A binder for this site on the anti-sigma factor antagonist from Pelagibacter faced a problem of mixed chemistry. The surface, built from helices and loops, set leucines, alanines and a phenylalanine beside serines and charged side chains. Covering the oily parts meant also accommodating polar groups that are costly to take out of water.

The target sequence: MSYPEKTENDVLIITANGEIDLENSGGLREQIASALDANTAVSIIMSDVAYIDSSGVAALIESKQRAGEGGKEFKIIKPSEAVLSVIKLAKLDSFFDIEN

The starting binder, a nanobody: QVQLVESGGGLVQAGGSLRLSCAASGNILSDNVMGWYRQTPGSQRELVATIVNFRTSKAGNTNYVDSVKGRFTISGDNAKNTVYLQMSSLKPEDTAVYYCNLVLLDGRSGDIYEYWGQGTQVTVSS

Folding the sequences together gives this model.
């Protein structure tokens, strides 16, 4: 729907960018859900994400939970300093599968 | 404003059990992370266990520090806005002040709020 996708080694990779807030977190949630429906492993690259708020974090939480319920993998790859800072503030750094 | 009230701490012999409770007062209809941390004098506050409460998911995801896996269990009661820590096979090394933590993800404002309880002492004697 919104962010570029690429399949590599049976992993569907979404490359996010810009600001993730209430205006677009719903779209991100739907994009990841669709990717998880069609794939066993989904990763999101967040190196170009300049800002994320609680609505964006909620979309990531829901994605991780959906993956777990389906026996599938969801990873956050190379989160920007902004993204990592918010994840740590939210006490979710052990909850997510983060690859730097 | 949310207030967290811990209970259940105390003195127990090694090998014993305790159940800690943390009740959140106020309105916590948002997605949240609750957890238990512990601190001994001269050390930093250490994660013990967390539970992620997402309103649309039936199963809360839990995480534990390695030293308590298999001995401690975190659970929640969303109807009571309460989180529990069941501690079994207690060791003198578990002696600490245990703090409840709540993080609220307010999807309306985009804000993240953090609250801490006052702490409850757990003392495990040999």
């Amino acid at each position: 729907m919104s962010y570029p996708e690429k399949t590599e080694n049976d992993v569907l990779i979404i490359t996010a960018n810009g600001e993730i807030d209430l205006e677009n977190s719903g779209g991100l949630r739907e994009q990841i859900a669709s990717a998880l429906d069609a794939n066993t492993a989904v990763s999101i690259i967040m190196s170009d994400v300049a800002y994320i708020d609680s609505s964006g974090v909620a979309a990531l939480i829901e994605s991780k939970q959906r993956a777990g319920e389906g026996g599938k993998e969801f990873k956050i790859i190379k989160p920007s300093e902004a993204v990592l800072s918010v994840i740590k503030l939210a006490k979710l750094d052990s909850f997510f599968d983060i690859e730097n | 404003q949310v207030q967290l009230v811990e209970s259940g701490g105390g003195l127990v012999q090694a090998g014993g059990s305790l159940r800690l409770s943390c009740a959140a007062s106020g309105n916590i209809l948002s997605d949240n992370v609750m957890g238990w941390y512990r601190q001994t004098p001269g050390s930093q506050r250490e994660l013990v266990a967390t539970i992620v409460n997402f309103r649309t998911s039936k199963a809360g995801n839990t995480n534990y520090v390695d030293s308590v896996k298999g001995r401690f269990t975190i659970s929640g009661d969303n109807a009571k806005n309460t989180v529990y820590l069941q501690m079994s096979s207690l060791k003198p090394e578990d002696t600490a002040v245990y703090y409840c933590n709540l993080v609220l993800l307010d999807g309306r404002s985009g804000d993240i709020y953090e609250y801490w309880g006052q702490g409850t002492q757990v003392t495990v004697s040999s």

Residues are numbered sequentially along each chain, without an antibody scheme. All structures and outcomes here are computed predictions, untested by experiment.

At the start, the binder's CDR1 loop touched target Leu92, CDR2 met Phe95 and the helix around Ile61, and CDR3 reached from Ser54 to Lys91. Each step mutated the best design so far, called the template.

## Step 1: K58R+D111E

Binder Lys58 in CDR2 had no lasting contact, while Asp111 in CDR3 hydrogen-bonded through its backbone to target Ser54. The pair was predicted to be helpful and became the template. Arg58 grazed target Glu69, and Glu111 kept the backbone bond. Arginine may have reached that acidic region more easily, though neither mutation was tested alone.

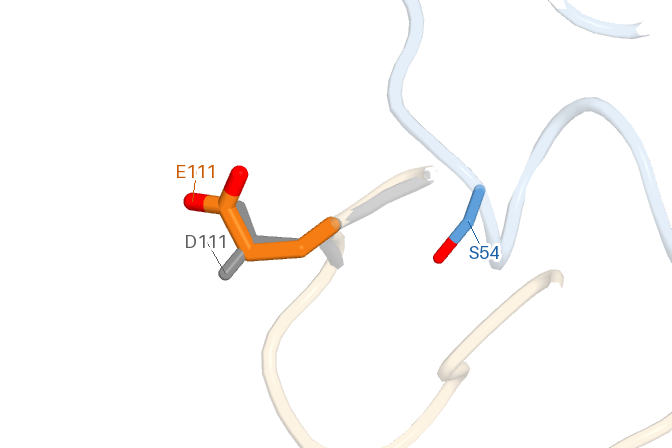
D111E beside target Ser54, with the old side chain gray, the new one orange and the target blue. Throughout, dashed lines are the polar contacts of just the one model drawn; the text counts only contacts that most of the models share.

## Step 2: R108K+I112Y

In CDR3, Arg108 brushed target Leu22, and Ile112 rested against target Ser54, Leu89 and Ala90. This variant was far inferior by the score. Lys108 grazed target Tyr51, Tyr112 lay against Val86 and Leu89, and the binder shifted, losing contacts that included the bond between its Gly110 backbone and that of target Ser54. Tyrosine was probably too bulky for the space.

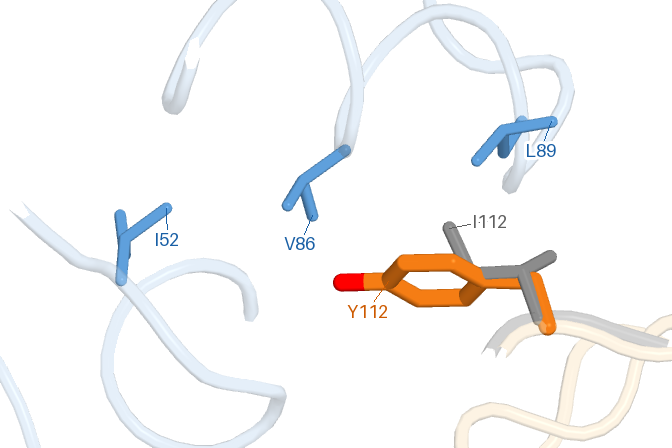
I112Y with target Ile52, Val86 and Leu89, the old binder overlaid on the new pose.

## Step 3: V33D

Val33 in CDR1 packed against target Leu92. Aspartate here was computed to be strongly unfavorable, and the binder could no longer be placed reliably. The likely cause was the cost of stripping water from a carboxylate beside a leucine, which offers no compensating hydrogen bonds from its side chain.

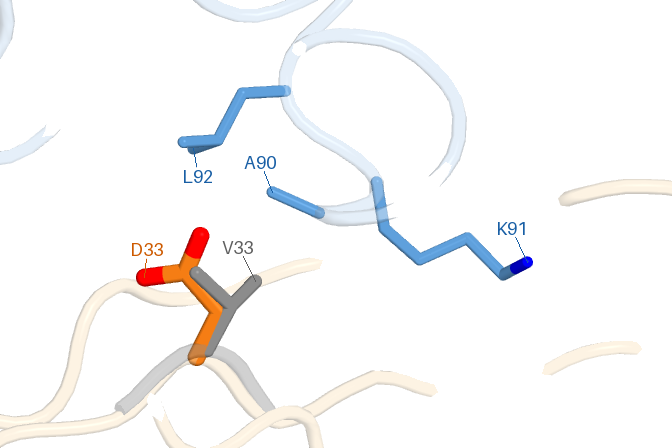
V33D overlaid on the earlier pose, near target Ala90, Lys91 and Leu92.

## Step 4: T56N+N101T

Binder Thr56 skimmed target Glu62, Gln65 and Glu69, and binder Asn101 just reached target Lys91. The mutations were predicted to be harmless but brought no gain, so the template stayed. Asn56 had no stable contact, while Thr101 settled against Lys91. Some extra packing appeared elsewhere too, a reminder that added contacts need not improve a design.

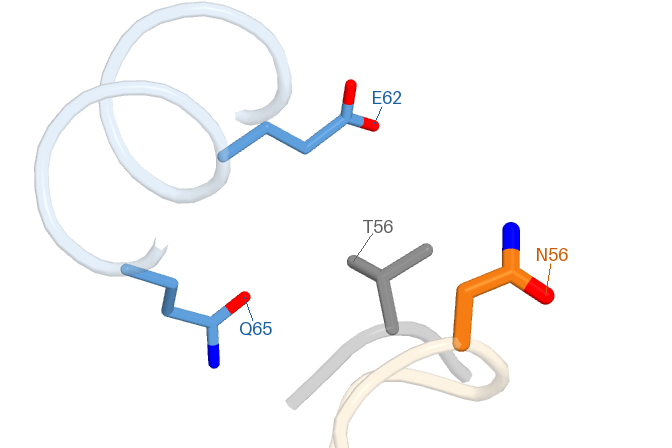
T56N near target Glu62 and Gln65.

## Step 5: G110F+E111M

Binder Gly110 and Glu111 both held target Ser54 through backbone hydrogen bonds. Replacing them was predicted to be very harmful. Phe110 lay against target Leu22 and Asp53, Met111 only brushed Ser54, and the bonds from both positions were gone. Glycine permits backbone shapes that other residues resist, so the loop may have lost the geometry those bonds required.

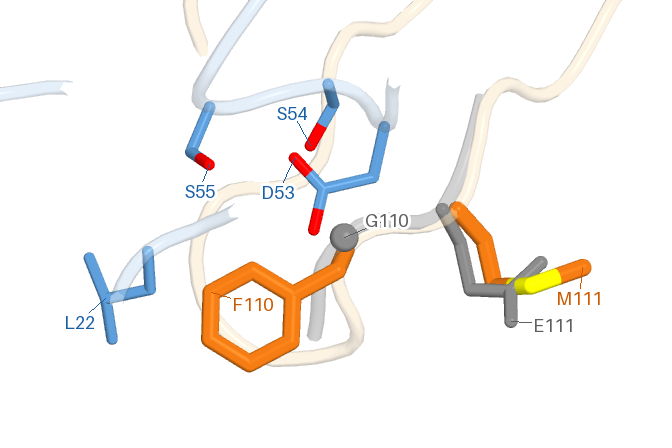
G110F+E111M with target Leu22, Asp53, Ser54 and Ser55.

## Step 6: S57T+V103F

Ser57 in CDR2 lightly touched target Gln65, while Val103 in CDR3 sat against target Ala90 and Lys91. By the score, the result was far inferior, and no dependable binding arrangement emerged. A phenyl ring may have overfilled the valine's space, although a contribution from Thr57 could not be excluded.

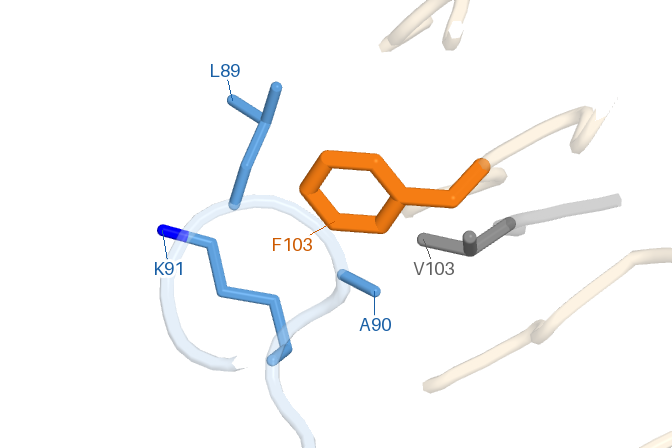
V103F beside target Leu89, Ala90 and Lys91.

## Step 7: D106G+I112V

The backbone of binder Asp106 bonded to target Ser54, and binder Ile112 spanned Ser54, Leu89 and Ala90. This combination was computed to be highly unfavorable. Gly106 lost steady contact, Val112 kept only Leu89, and the binder moved, breaking the backbone-to-backbone bond from its Gly110 to Ser54. A looser loop and a shorter hydrophobic side chain could both have contributed.

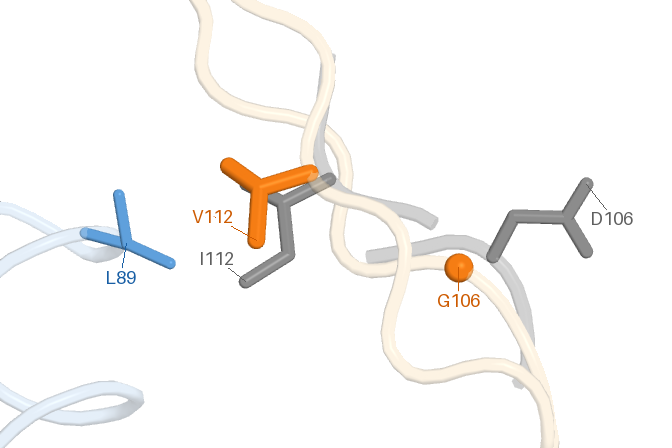
D106G+I112V near target Leu89, the old binder overlaid on the new pose.

## Step 8: R58P+D106G

Binder Arg58 grazed target Glu69, and Asp106 supplied its backbone bond to target Ser54. The variant was inferior by the score. Pro58 found no steady partner and Gly106 barely reached Ser54, with which binder Leu105 and Glu111 also lost their interactions. Both variants carrying D106G thus disturbed this region, suggesting that aspartate helped shape the loop even though its bond came from the backbone.

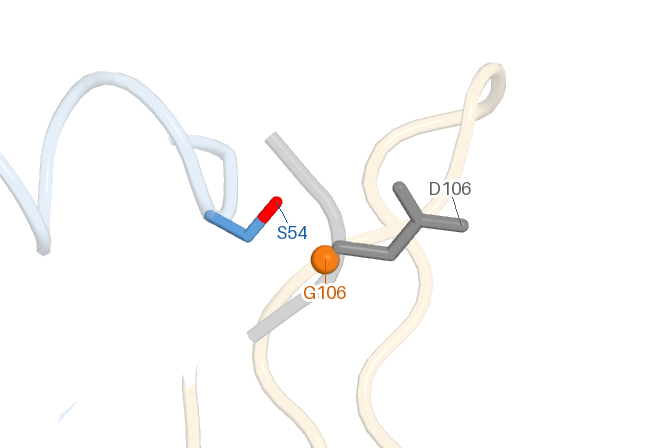
D106G beside target Ser54.

## Step 9: F54N+I112N

The binder's Phe54 in CDR2 covered target Ala58 and Ile61, while its Ile112 met target Ser54, Leu89 and Ala90. Two asparagines were predicted to be severely harmful, leaving no trustworthy placement. Small polar amides were probably poor partners for these largely nonpolar patches, but their separate costs were unknown.

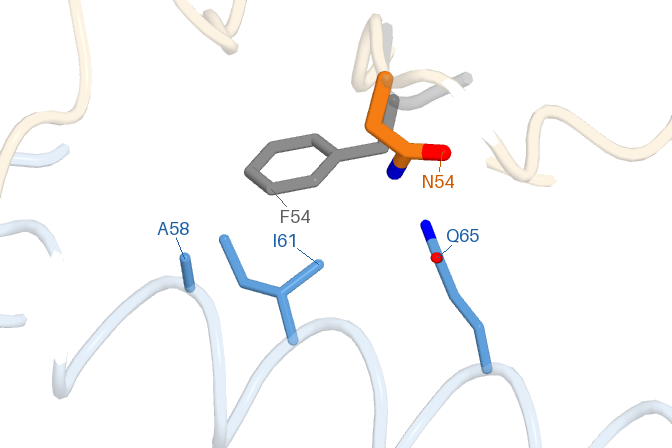
F54N overlaid on the earlier pose, with target Ala58, Ile61 and Gln65.

## Step 10: F54I+I112L

The same binder residues, Phe54 on target Ala58 and Ile61 and Ile112 on target Ser54, Leu89 and Ala90, now received aliphatic replacements. The outcome was computed to be neutral, and the template was retained. Ile54 packed against target Ile61 and Gln65, and Leu112 kept Leu89 and Ala90. Leucine presumably served because it matches isoleucine in size and oiliness.

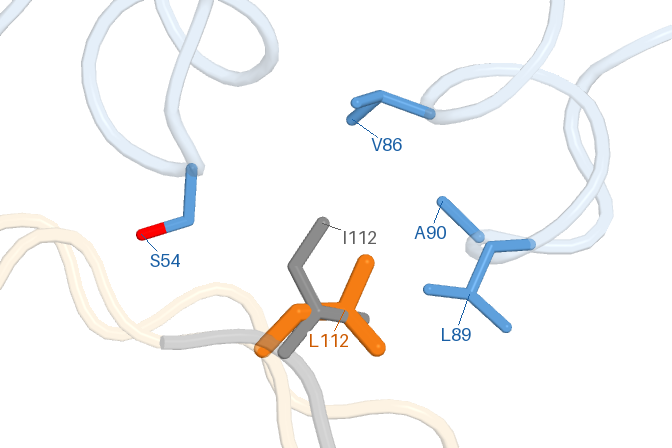
I112L among target Ser54, Val86, Leu89 and Ala90.

## Step 11: S57Q+V103L

Binder Ser57 lay at the edge of target Gln65, and binder Val103 against Ala90 and Lys91. These mutations were computed to be strongly unfavorable. Gln57 reached target Ala58, and Leu103 met Leu89 and Ala90 as the binder shifted, pulling its Phe54 off target Ile61. Together with step 6, this hinted at little spare room at position 103, though Ser57 changed both times.

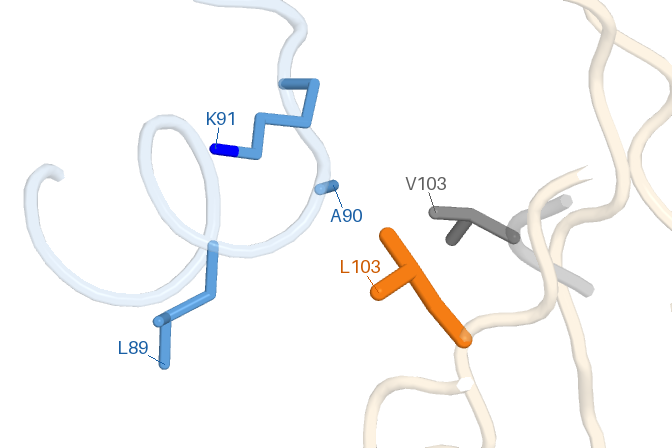
V103L beside target Leu89, Ala90 and Lys91.

## Step 12: D31N+G107T

Asp31 in CDR1 had no persistent contact, and Gly107 in CDR3 skimmed target Leu22, Ser54 and Ser55. Superior by the score, this variant became the template. Thr107 packed against Ser55, while Asn31 still had no partner. Threonine may have filled a small gap, but removing a negative charge at position 31 could also have mattered.

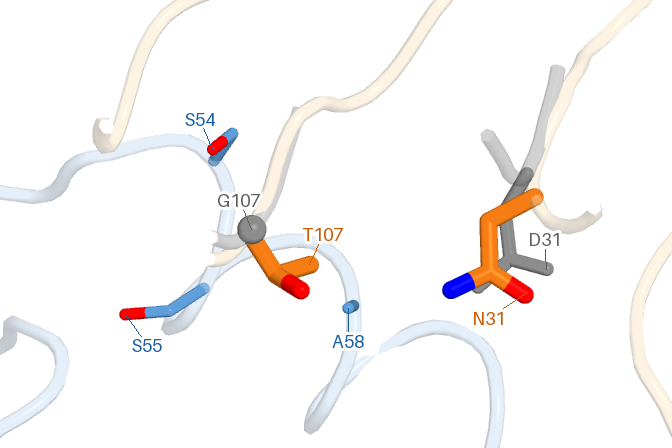
D31N+G107T with target Ser54, Ser55 and Ala58.

## Step 13: V103P+L105K

Within CDR3, Val103 touched target Ala90 and Lys91, and Leu105 leaned on target Ser54. The pair was predicted to be very harmful. The binder adopted a different orientation, with Pro103 on target Leu89 and Ala90 and Lys105 only brushing Ser85, Val86 and Leu89. Proline's constrained backbone and lysine's charge could each have upset the original fit.

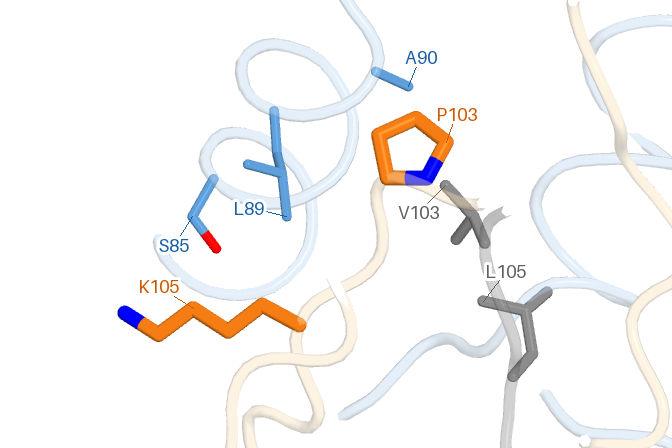
V103P+L105K near target Ser85, Leu89 and Ala90, the old binder overlaid on the new pose.

## Step 14: F54Y+T107P

In this template, binder Phe54 contacted target Ala58, Ile61 and Glu62, and binder Thr107 touched Ser55. The variant was level by the score and was not kept. Pro107 preserved the Ser55 packing, but Tyr54 had no steady contact. New interactions, from binder Asn53 to target Gln65 and binder Leu105 to target Val57, may have compensated.

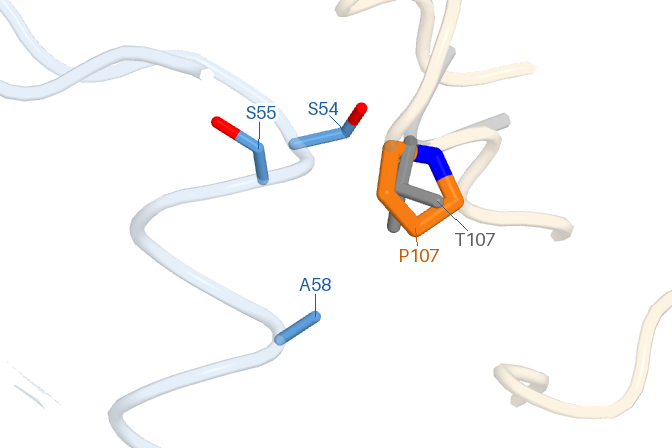
T107P near target Ser54, Ser55 and Ala58.

## Step 15: N101Y+G110D

Binder Asn101 now rested on target Lys91, and binder Gly110 still bonded to Ser54. The substitutions were computed to be highly unfavorable. Tyr101 stayed on Lys91. Asp110 hydrogen-bonded to target Tyr51 and the Ser54 backbone but pressed against target Asp53, and binder Glu111 lost its bond to Ser54. Repulsion between the aspartates, or the loss of glycine's flexibility, plausibly outweighed the new bonds.

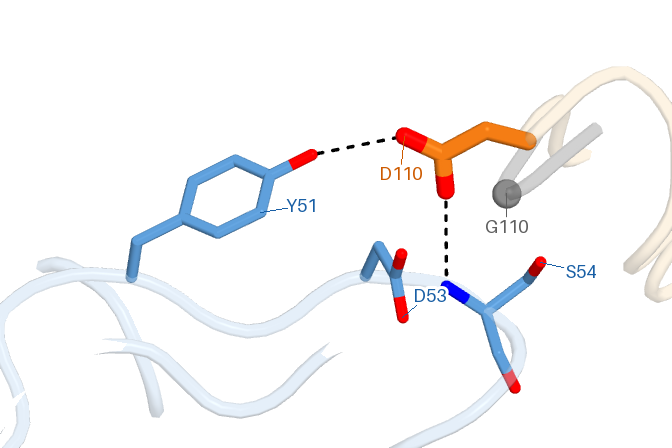
G110D beside target Tyr51, Asp53 and Ser54.

## Step 16: T56V

Binder Thr56 had no consistent target contact at this stage. Valine was predicted to be harmless, without enough benefit to change the template. It only grazed target Glu69. As with asparagine in step 4, this position seemed too peripheral for its chemistry to matter much.

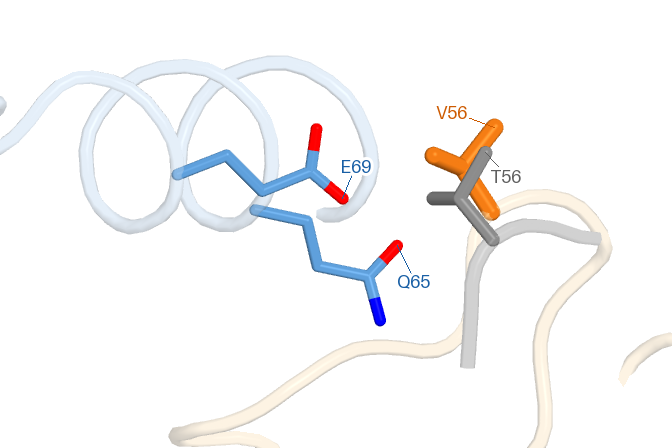
T56V near target Gln65 and Glu69.

## Step 17: M34V

Met34 in CDR1 made no lasting contact with the target. Valine was computed to be favorable and entered the template. It had no steady contact either, yet binder Arg58 gained a salt bridge to target Glu62 while binder Phe54 left Ala58 and Ile61. Direct contacts did not explain the gain; altered packing within the nanobody may have repositioned CDR2.

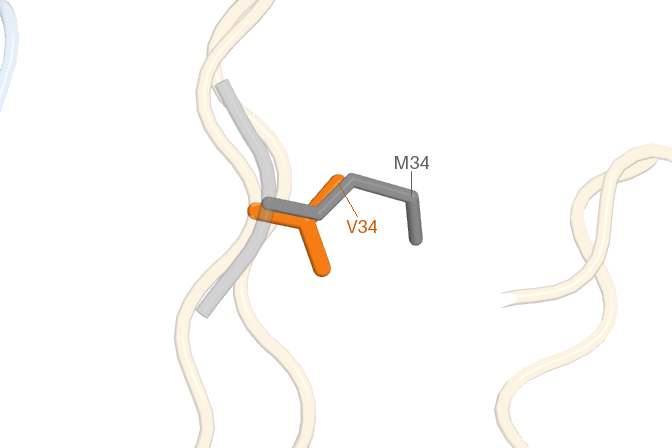
M34V, with no target residue close enough to draw.

## Step 18: V52S

Val52 in CDR2 nestled among target Ile61, Leu92 and Phe95. Serine was far inferior by the score, and the complex had no reliable arrangement. A small hydroxyl-bearing side chain probably could neither fill this hydrophobic patch nor find a hydrogen-bond partner there.

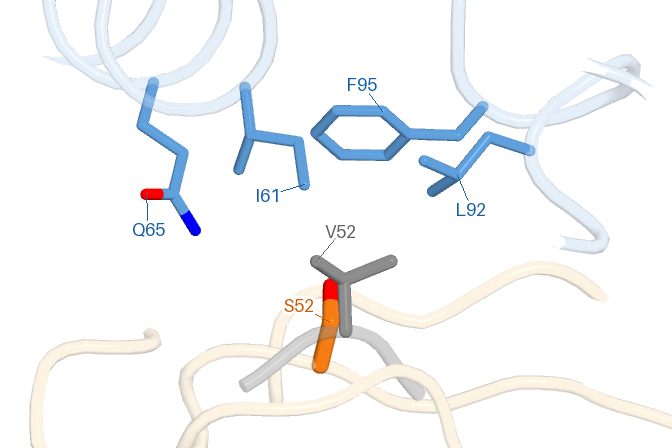
V52S overlaid on the earlier pose, with target Ile61, Gln65, Leu92 and Phe95.

## Step 19: I112K

Binder Ile112 still linked target Ser54, Leu89 and Ala90. Lysine was predicted to be severely harmful. It retained only Leu89, while binder Val103 came off target Lys91 and binder Asp106 lost its bond to Ser54. This mutation isolated position 112 and supported the inference that it needed a nonpolar side chain of about isoleucine's size.

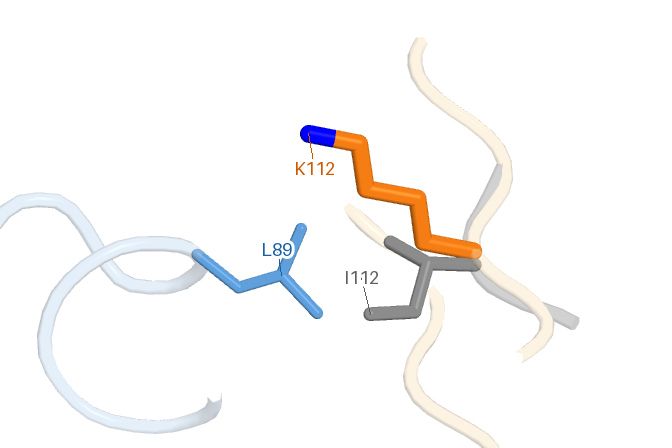
I112K beside target Leu89, the old binder overlaid on the new pose.

## What the predictions favored

The best design was the template from step 17, carrying D31N+M34V+K58R+G107T+D111E. It was far superior to the start by the score, and its interface was modelled with confidence.

Its sequence: QVQLVESGGGLVQAGGSLRLSCAASGNILSNNVVGWYRQTPGSQRELVATIVNFRTSRAGNTNYVDSVKGRFTISGDNAKNTVYLQMSSLKPEDTAVYYCNLVLLDTRSGEIYEYWGQGTQVTVSS

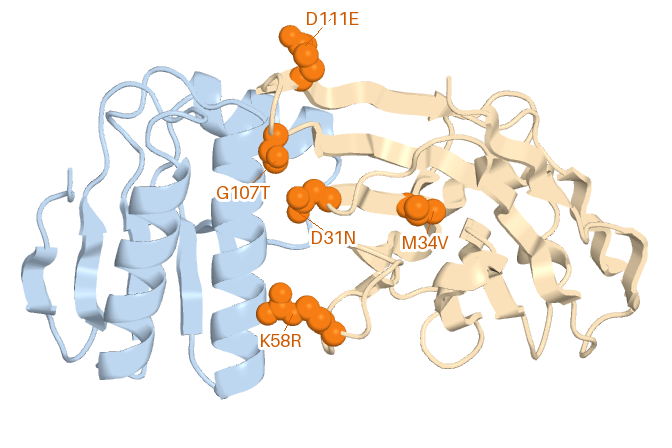
The final complex, with the target pale blue, the binder pale orange and side chains that differ from the start as orange spheres.

The predictions favored closely fitted aliphatic side chains at the heart of the interface. Binder Val33 met target Lys91 and Leu92, Val52 met target Ile61, Leu92 and Phe95, Val103 met target Ala90 and Lys91, and Ile112 met target Ser54, Leu89 and Ala90. Single mutations supported the importance of positions 33, 52 and 112, whereas the case for 103 rested on pairs. Leucine appeared acceptable at 112.

They also favored a CDR3 shaped to hold target Ser54 through the backbones of Asp106, Gly110 and Glu111, with Leu105 alongside and threonine or proline at 107 against target Ser55. Complementary charges completed the final model: binder Arg58 paired with target Glu62 and Glu69 and hydrogen-bonded to Gln65, and binder Glu114, never varied, paired with target Lys91. Binder position 56 tolerated change, and 54 accepted isoleucine or tyrosine in the pairs tried.

The changes to avoid, by these predictions, were polar or charged groups at binder positions 33, 52 and 112, altered bulk at 103 or 112, and replacements for Asp106 or Gly110 that disturbed the backbone bonds to target Ser54.